The starting design is a 94-residue minibinder, modelled with its second, third and fourth helices against a bacterial DUF4248 domain-containing protein.

Target: MEMRTYTKSELARLYFPMLDADLAMRKLRRWIKQNPALDEALSLCHVSKNADFYSRKQVSLIVEYFDEP

Starting binder: GLSPDEIERRALRLMREAERDPDALVELYVVVETGGLGIKRFVRLERRAERVYAEILRRVSEEERRAYERAERAASIGLDEGLSLEEMLALARQ

Along the binder's third helix, Ile39, Phe42 and Val43 cover target Trp31 and Phe66, Arg47 hydrogen-bonds to the target backbone, and Tyr53 and Leu57 meet target Met18. Binder Glu33, Glu46, Arg73 and Asp80 form salt bridges. All structures and effects on binding described here come from prediction, not from laboratory measurement. Each step makes substitutions in the reference, the best binder so far.

What does Phe42Arg/Tyr53Gln/Glu69Asp do to the starting design?

Result: It is predicted to impair binding greatly, and the binder cannot be placed reliably. In the reference, Phe42 lies against target Trp31 and Gln34, and Tyr53 against target Met18 and Leu19. Polar replacements probably cover these largely hydrophobic patches poorly. Binder Glu69 has no lasting contact to lose.

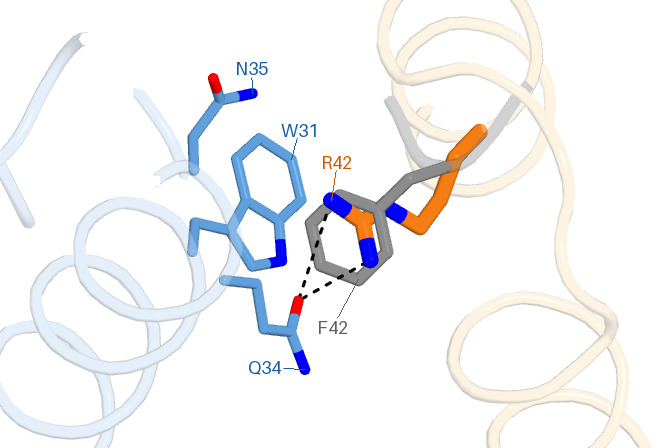
Phe42Arg beside target Trp31, Gln34 and Asn35, with the old side chain gray, the new one orange and target residues blue. Dashes in these pictures mark polar contacts in a single prediction; only those that persist from model to model count as bonds in the text.

How does Glu46Met/Glu72Leu/Arg73Pro fare?

Result: Predicted binding is severely impaired, with no dependable pose. The substitutions remove the charges that pair Glu46 with target Lys27 and Arg73 with target Asp20 and Asp22. Proline, which lacks a backbone NH, may also distort the fourth helix, where Glu72 meets target Leu19.

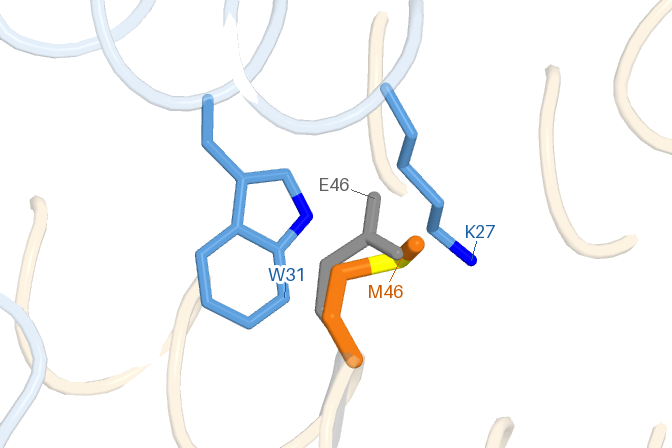
Glu46Met, overlaid on the earlier pose, near target Lys27 and Trp31.

What follows from Val43Met/Glu46Val/Tyr53Trp?

Result: The model predicts a large impairment and finds no convincing placement. All three sites are on the third helix, facing target Phe66, Trp31 and Met18 respectively. Hydrophobic side chains might seem suitable, but the larger methionine and tryptophan may not fit, and valine is a poor helix former.

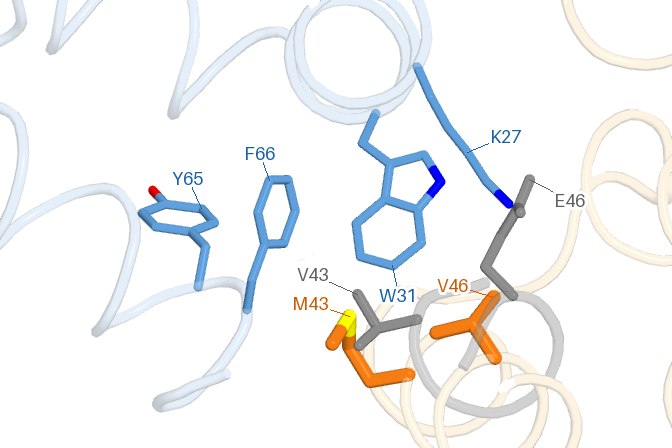
Val43Met and Glu46Val with target Lys27, Trp31, Tyr65 and Phe66.

And Tyr29His/Phe42Ser/Asp80Trp?

Result: This step is predicted to impair binding badly, leaving the pose uncertain. Serine is probably too small to replace Phe42 against target Trp31, and tryptophan cannot reproduce the salt bridges from Asp80 to target Arg26 and Arg30. Binder Tyr29 only grazes target Lys27 in the reference.

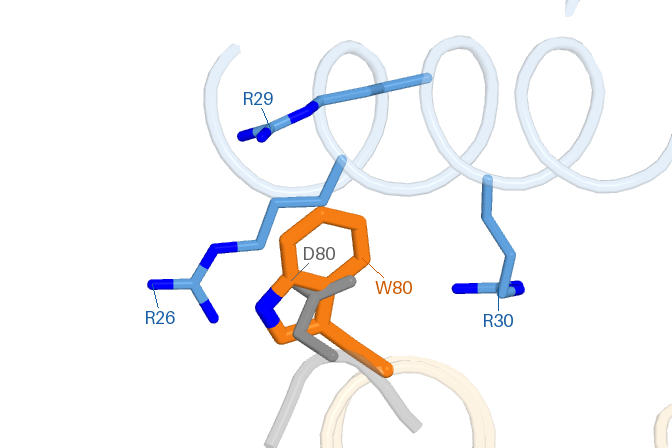
Asp80Trp near target Arg26, Arg29 and Arg30.

What is the effect of Phe42His/Leu57Pro/Arg73Lys?

Result: A large impairment of binding is predicted, without a trustworthy pose. Histidine keeps a ring near target Trp31, though a more polar one, and lysine keeps the charge that suits target Asp20. The harshest change may be proline, which replaces the leucine touching target Met18 and could disrupt the third helix.

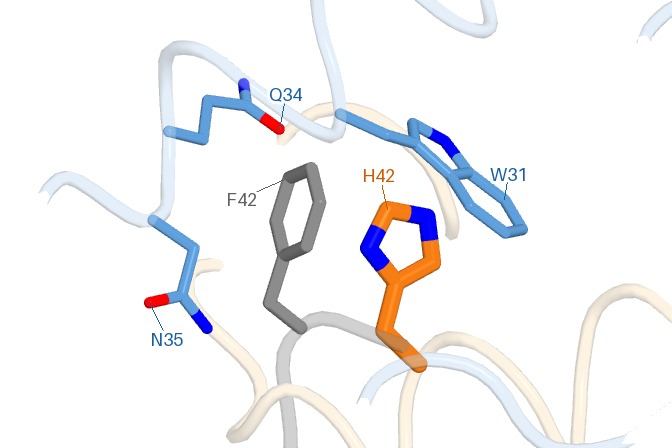
Phe42His beside target Trp31, Gln34 and Asn35.

What happens with Ile7Val/Glu46Ala/Arg59Ser?

Result: The step is predicted to improve binding and becomes the reference. Only position 46 steadily touches the target, making it the likeliest cause, though it is not tested alone. Alanine still rests on target Trp31 without placing a charge against the ring, and binder Glu72 picks up the salt bridge to target Lys27. Binder Arg73 loses its link to target Asp22, and Ser76 its hydrogen bond to target Arg30.

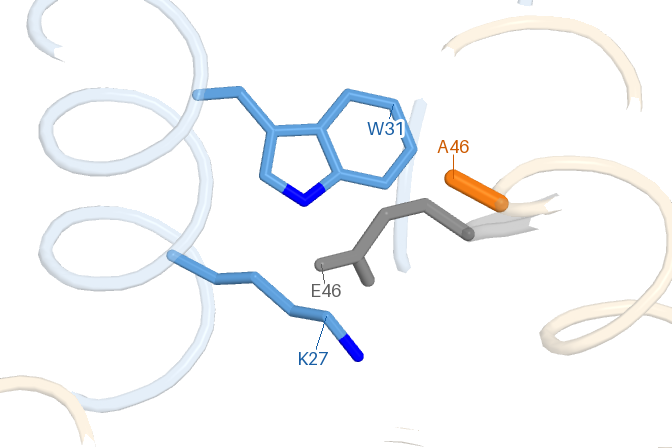
Glu46Ala next to target Lys27 and Trp31.

How does the new reference respond to Ala46Ile/Arg47Trp/Asp80Ile?

Result: Binding is predicted to be impaired. Ile46 still touches target Trp31. Trp47 keeps the hydrogen bond to the backbone of target Phe66, but loses arginine's bond to Glu68 and contact with Pro69 in the same loop. Ile80 trades a salt bridge with target Arg30 for packing against Arg26 and Lys27. New contacts elsewhere apparently fail to repay these polar losses.

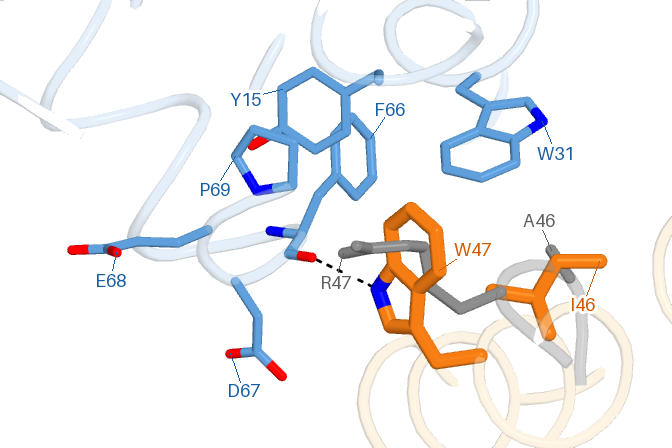
Arg47Trp and Ala46Ile among target Tyr15, Trp31 and the Phe66 to Pro69 stretch.

What about Phe42Leu/Ala46Leu/Glu50Arg?

Result: These substitutions are predicted to impair binding sharply, and no reliable pose emerges. In the reference, Glu50 touches target Phe16 and pairs with target Lys27, which arginine would tend to repel. The two leucines also reshape the surface offered to target Trp31, removing a ring and adding bulk.

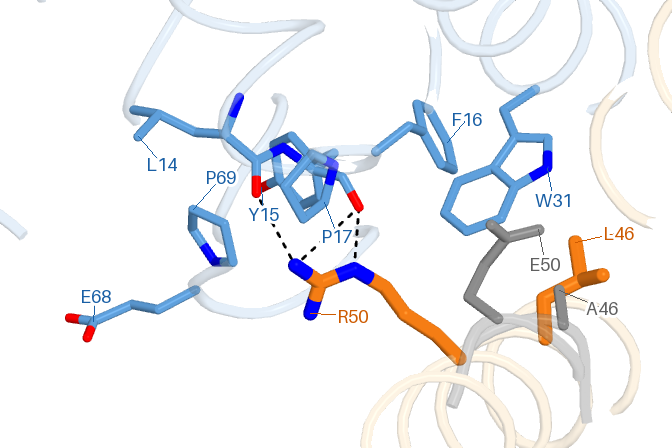
Glu50Arg and Ala46Leu near target Tyr15, Phe16, Pro17 and Trp31.

Where does Tyr29Phe/Arg73Thr/Ser76Lys lead?

Result: To a large predicted impairment, with the binder's position unresolved. Threonine may be too short to match Arg73 against target Leu23. Ser76 just brushes target Leu23 and Arg30, so lysine would bring positive charge to an already basic helix. Tyr29Phe merely removes a hydroxyl near target Lys27.

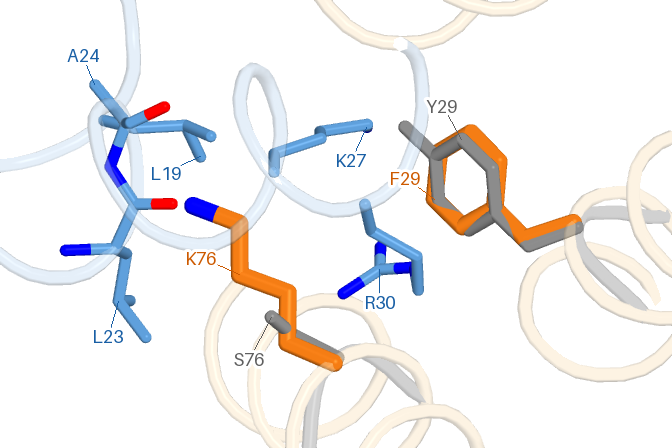
Ser76Lys and Tyr29Phe, overlaid on the earlier pose, near target Leu23, Lys27 and Arg30.

What does Glu33Lys/Tyr53Arg/Arg73Leu bring?

Result: It is expected to impair binding heavily, and the complex is not modelled with confidence. Glu33, on the second helix, pairs with target Arg30 and hydrogen-bonds to Gln34, so reversing its charge plausibly creates repulsion. Arg53 also puts a charge where a ring covers target Met18, while Leu73 shortens the side chain on target Leu23.

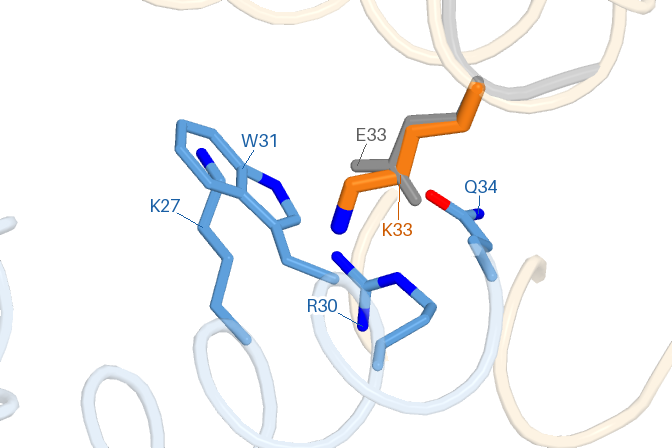
Glu33Lys, overlaid on the earlier pose, near target Arg30, Trp31 and Gln34.

How does Ile39Leu/Glu50Gln/Leu91Glu compare?

Result: The model predicts improved binding, and this becomes the reference. Gln50 exchanges a salt bridge with target Lys27 for a hydrogen bond, and nestles against target Met18 as well as Phe16. A neutral amide may suit this partly hydrophobic spot better than an acid. Leu39 keeps target Tyr65 but gives up Asn35 and Phe66, and Glu91 makes no steady contact. No single substitution can be credited.

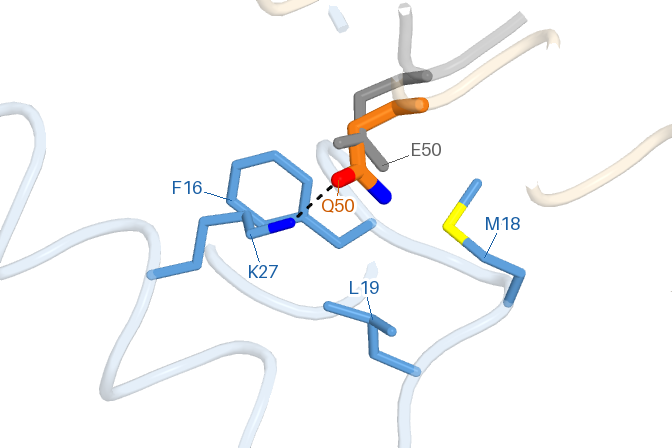
Glu50Gln among target Phe16, Met18, Leu19 and Lys27.

What comes of Val43Lys/Glu72Met/Ser76Ile?

Result: This combination is predicted to improve binding and is carried forward as the reference. Lys43 retains valine's contact with target Phe66, adding a salt bridge to Asp67 and a hydrogen bond to the Tyr65 backbone. Ile76 replaces serine's backbone hydrogen bond to target Arg30 with packing against Leu19, Leu23 and Arg26. Either gain could outweigh the cost at position 72, where methionine loses the bridge to target Lys27 and scarcely reaches Leu19.

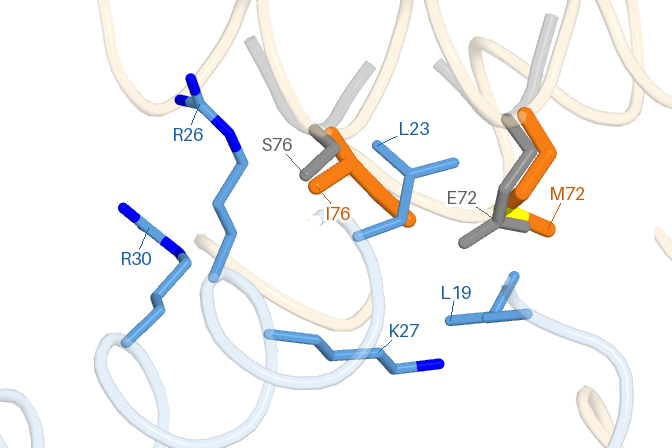
Ser76Ile and Glu72Met near target Leu19, Leu23, Arg26 and Lys27.

What does Glu33Asn/Lys43Glu/Arg73Glu do?

Result: It is predicted to impair binding greatly. Each site loses a salt bridge: 33 with target Arg30, 43 with target Asp67, and 73 with target Asp20. Glu43 hardly reaches the target, though Glu73 still leans on target Leu23. Both new acids probably mismatch the nearby aspartates.

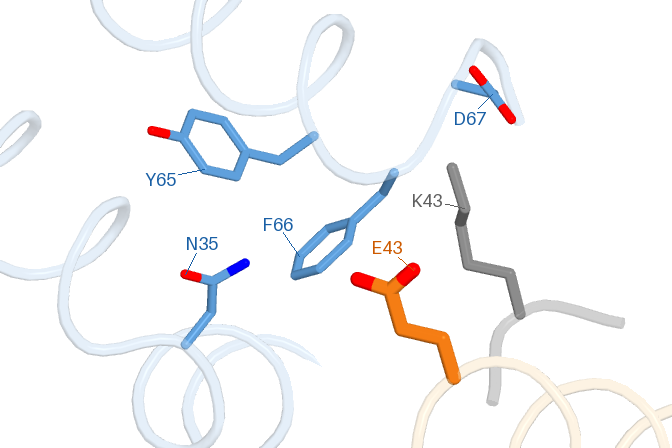
Lys43Glu near target Asn35, Tyr65, Phe66 and Asp67.

And what of Gln50Pro/Tyr53Asn/Leu79Val?

Result: Predicted binding is much impaired. Pro50 loses glutamine's packing on target Phe16 and Met18 and its hydrogen bond to the Tyr15 backbone, while Asn53 only skims Met18. Val79 keeps contact with target Arg30. The binder shifts, and Lys43 lets go of target Tyr65 and Phe66, suggesting that disturbing the middle of the third helix unsettles its start too.

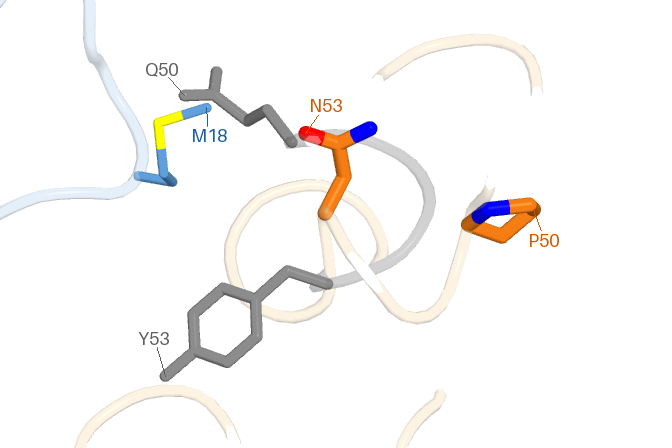
Gln50Pro and Tyr53Asn near target Met18, with the old binder overlaid on the new pose.

How does Lys43Ala/Leu57Ile/Asp80Glu turn out?

Result: A severe impairment of binding is predicted. Glu80 preserves the salt bridge to target Arg26, and Ile57 gains contact with target Met18, though Gln50 loses it. Suspicion falls mainly on Ala43, which cannot bond to target Asp67 or the Tyr65 backbone and makes only glancing contact with Phe66.

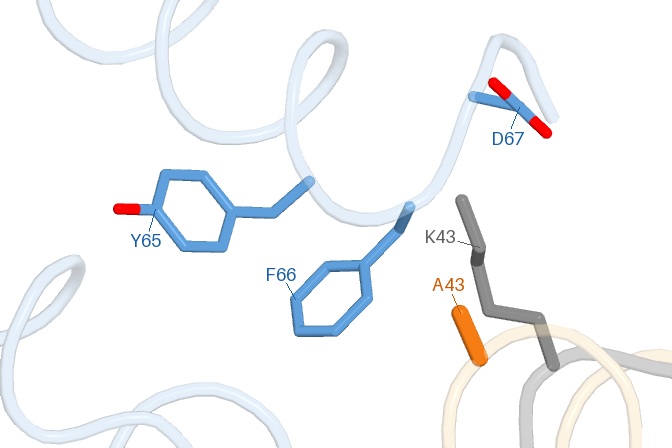
Lys43Ala facing target Tyr65, Phe66 and Asp67.

What is the outcome of Glu33Thr/Tyr53Ile/Ile76Trp?

Result: The step is predicted to impair binding drastically, yielding no credible pose. Threonine removes the acid that engages target Arg30 and Trp31, and isoleucine removes the ring on target Met18. Tryptophan may be too bulky for the space Ile76 fills between target Leu19, Leu23 and Arg26.

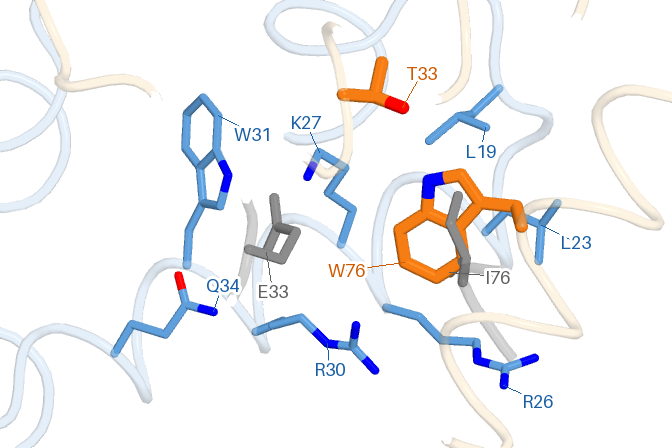
Ile76Trp and Glu33Thr near target Leu19, Leu23, Arg26, Arg30 and Trp31.

What changes with Phe42Tyr/Leu79Val/Asp80Tyr?

Result: Binding is predicted to be greatly impaired. Tyr42 adds a hydrogen bond to target Trp31, but binder Glu33 and Ala46 lose their contacts with that residue. Val79 still meets target Arg30. Tyr80 lies against target Arg26 and Arg29 instead of forming a salt bridge with Arg26, which suggests that packing is a poor replacement for charge pairing here.

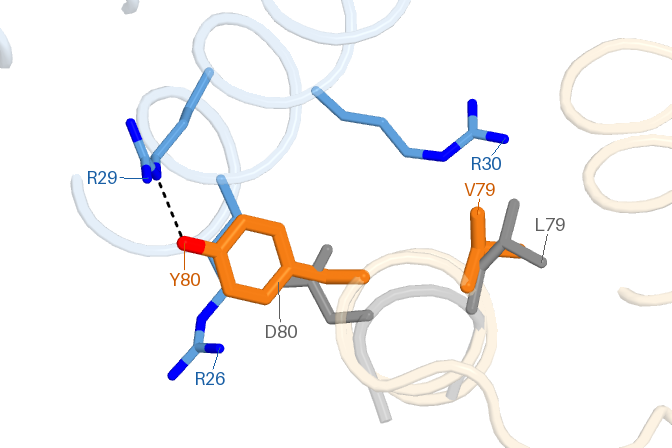
Asp80Tyr and Leu79Val beside target Arg26, Arg29 and Arg30.

How does Tyr29Lys/Glu33Lys/Lys43Phe fare?

Result: The model predicts strongly impaired binding. Lys29 now sits close to target Lys27 and Lys33 close to target Arg30, probably causing repulsion at both sites. Phe43 packs against target Trp31, Asn35 and Phe66, but gives up lysine's salt bridge and backbone hydrogen bond.

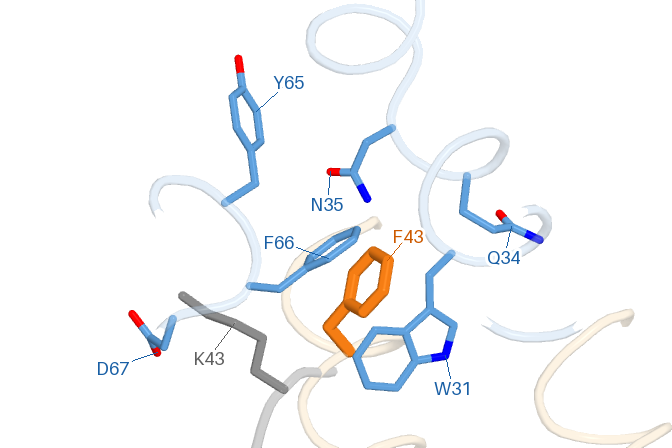
Lys43Phe among target Trp31, Asn35, Phe66 and Asp67.

Which design is best overall?

It is the one combining Ile7Val/Glu46Ala/Arg59Ser, Ile39Leu/Glu50Gln/Leu91Glu and Val43Lys/Glu72Met/Ser76Ile. It is predicted to bind far better than the start, with a confidently modelled interface.

Final binder: GLSPDEVERRALRLMREAERDPDALVELYVVVETGGLGLKRFKRLARRAQRVYAEILRSVSEEERRAYERAMRAAIIGLDEGLSLEEMLAEARQ

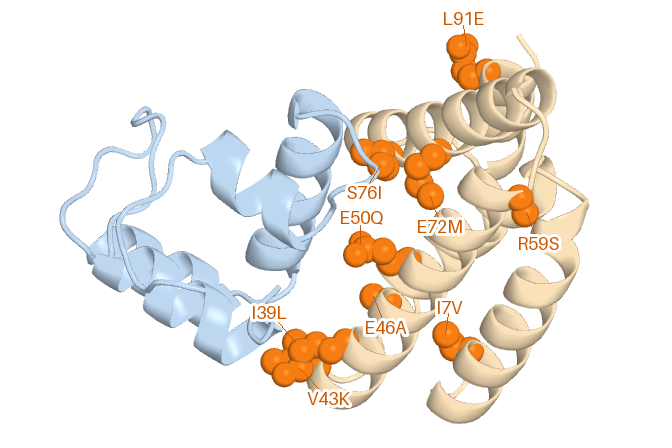
The final complex, with the target pale blue, the binder pale orange and side chains that differ from the start as orange spheres.

What does this target want from a binder?

Because substitutions always come in groups, individual preferences remain inferences. On the binder's third helix, the predictions favor phenylalanine at 42 and a small alanine at 46 against target Trp31, with leucine at 39 against target Tyr65 and Phe66. They favor Lys43 and Arg47 for bonding to the target's Tyr65 to Glu68 stretch, and a neutral Gln50 and aromatic Tyr53 beside target Met18.

Elsewhere they favor acids at binder positions 33 and 80 for target Arg30 and Arg26, arginine at 73 for target Asp20, and a medium-sized hydrophobic residue at 76 against target Leu19 and Leu23. They disfavor positive charges facing target Lys27 and Arg30, acids facing target Asp20 and Asp67, prolines within the contacting helices, and bulky rings in place of salt bridges.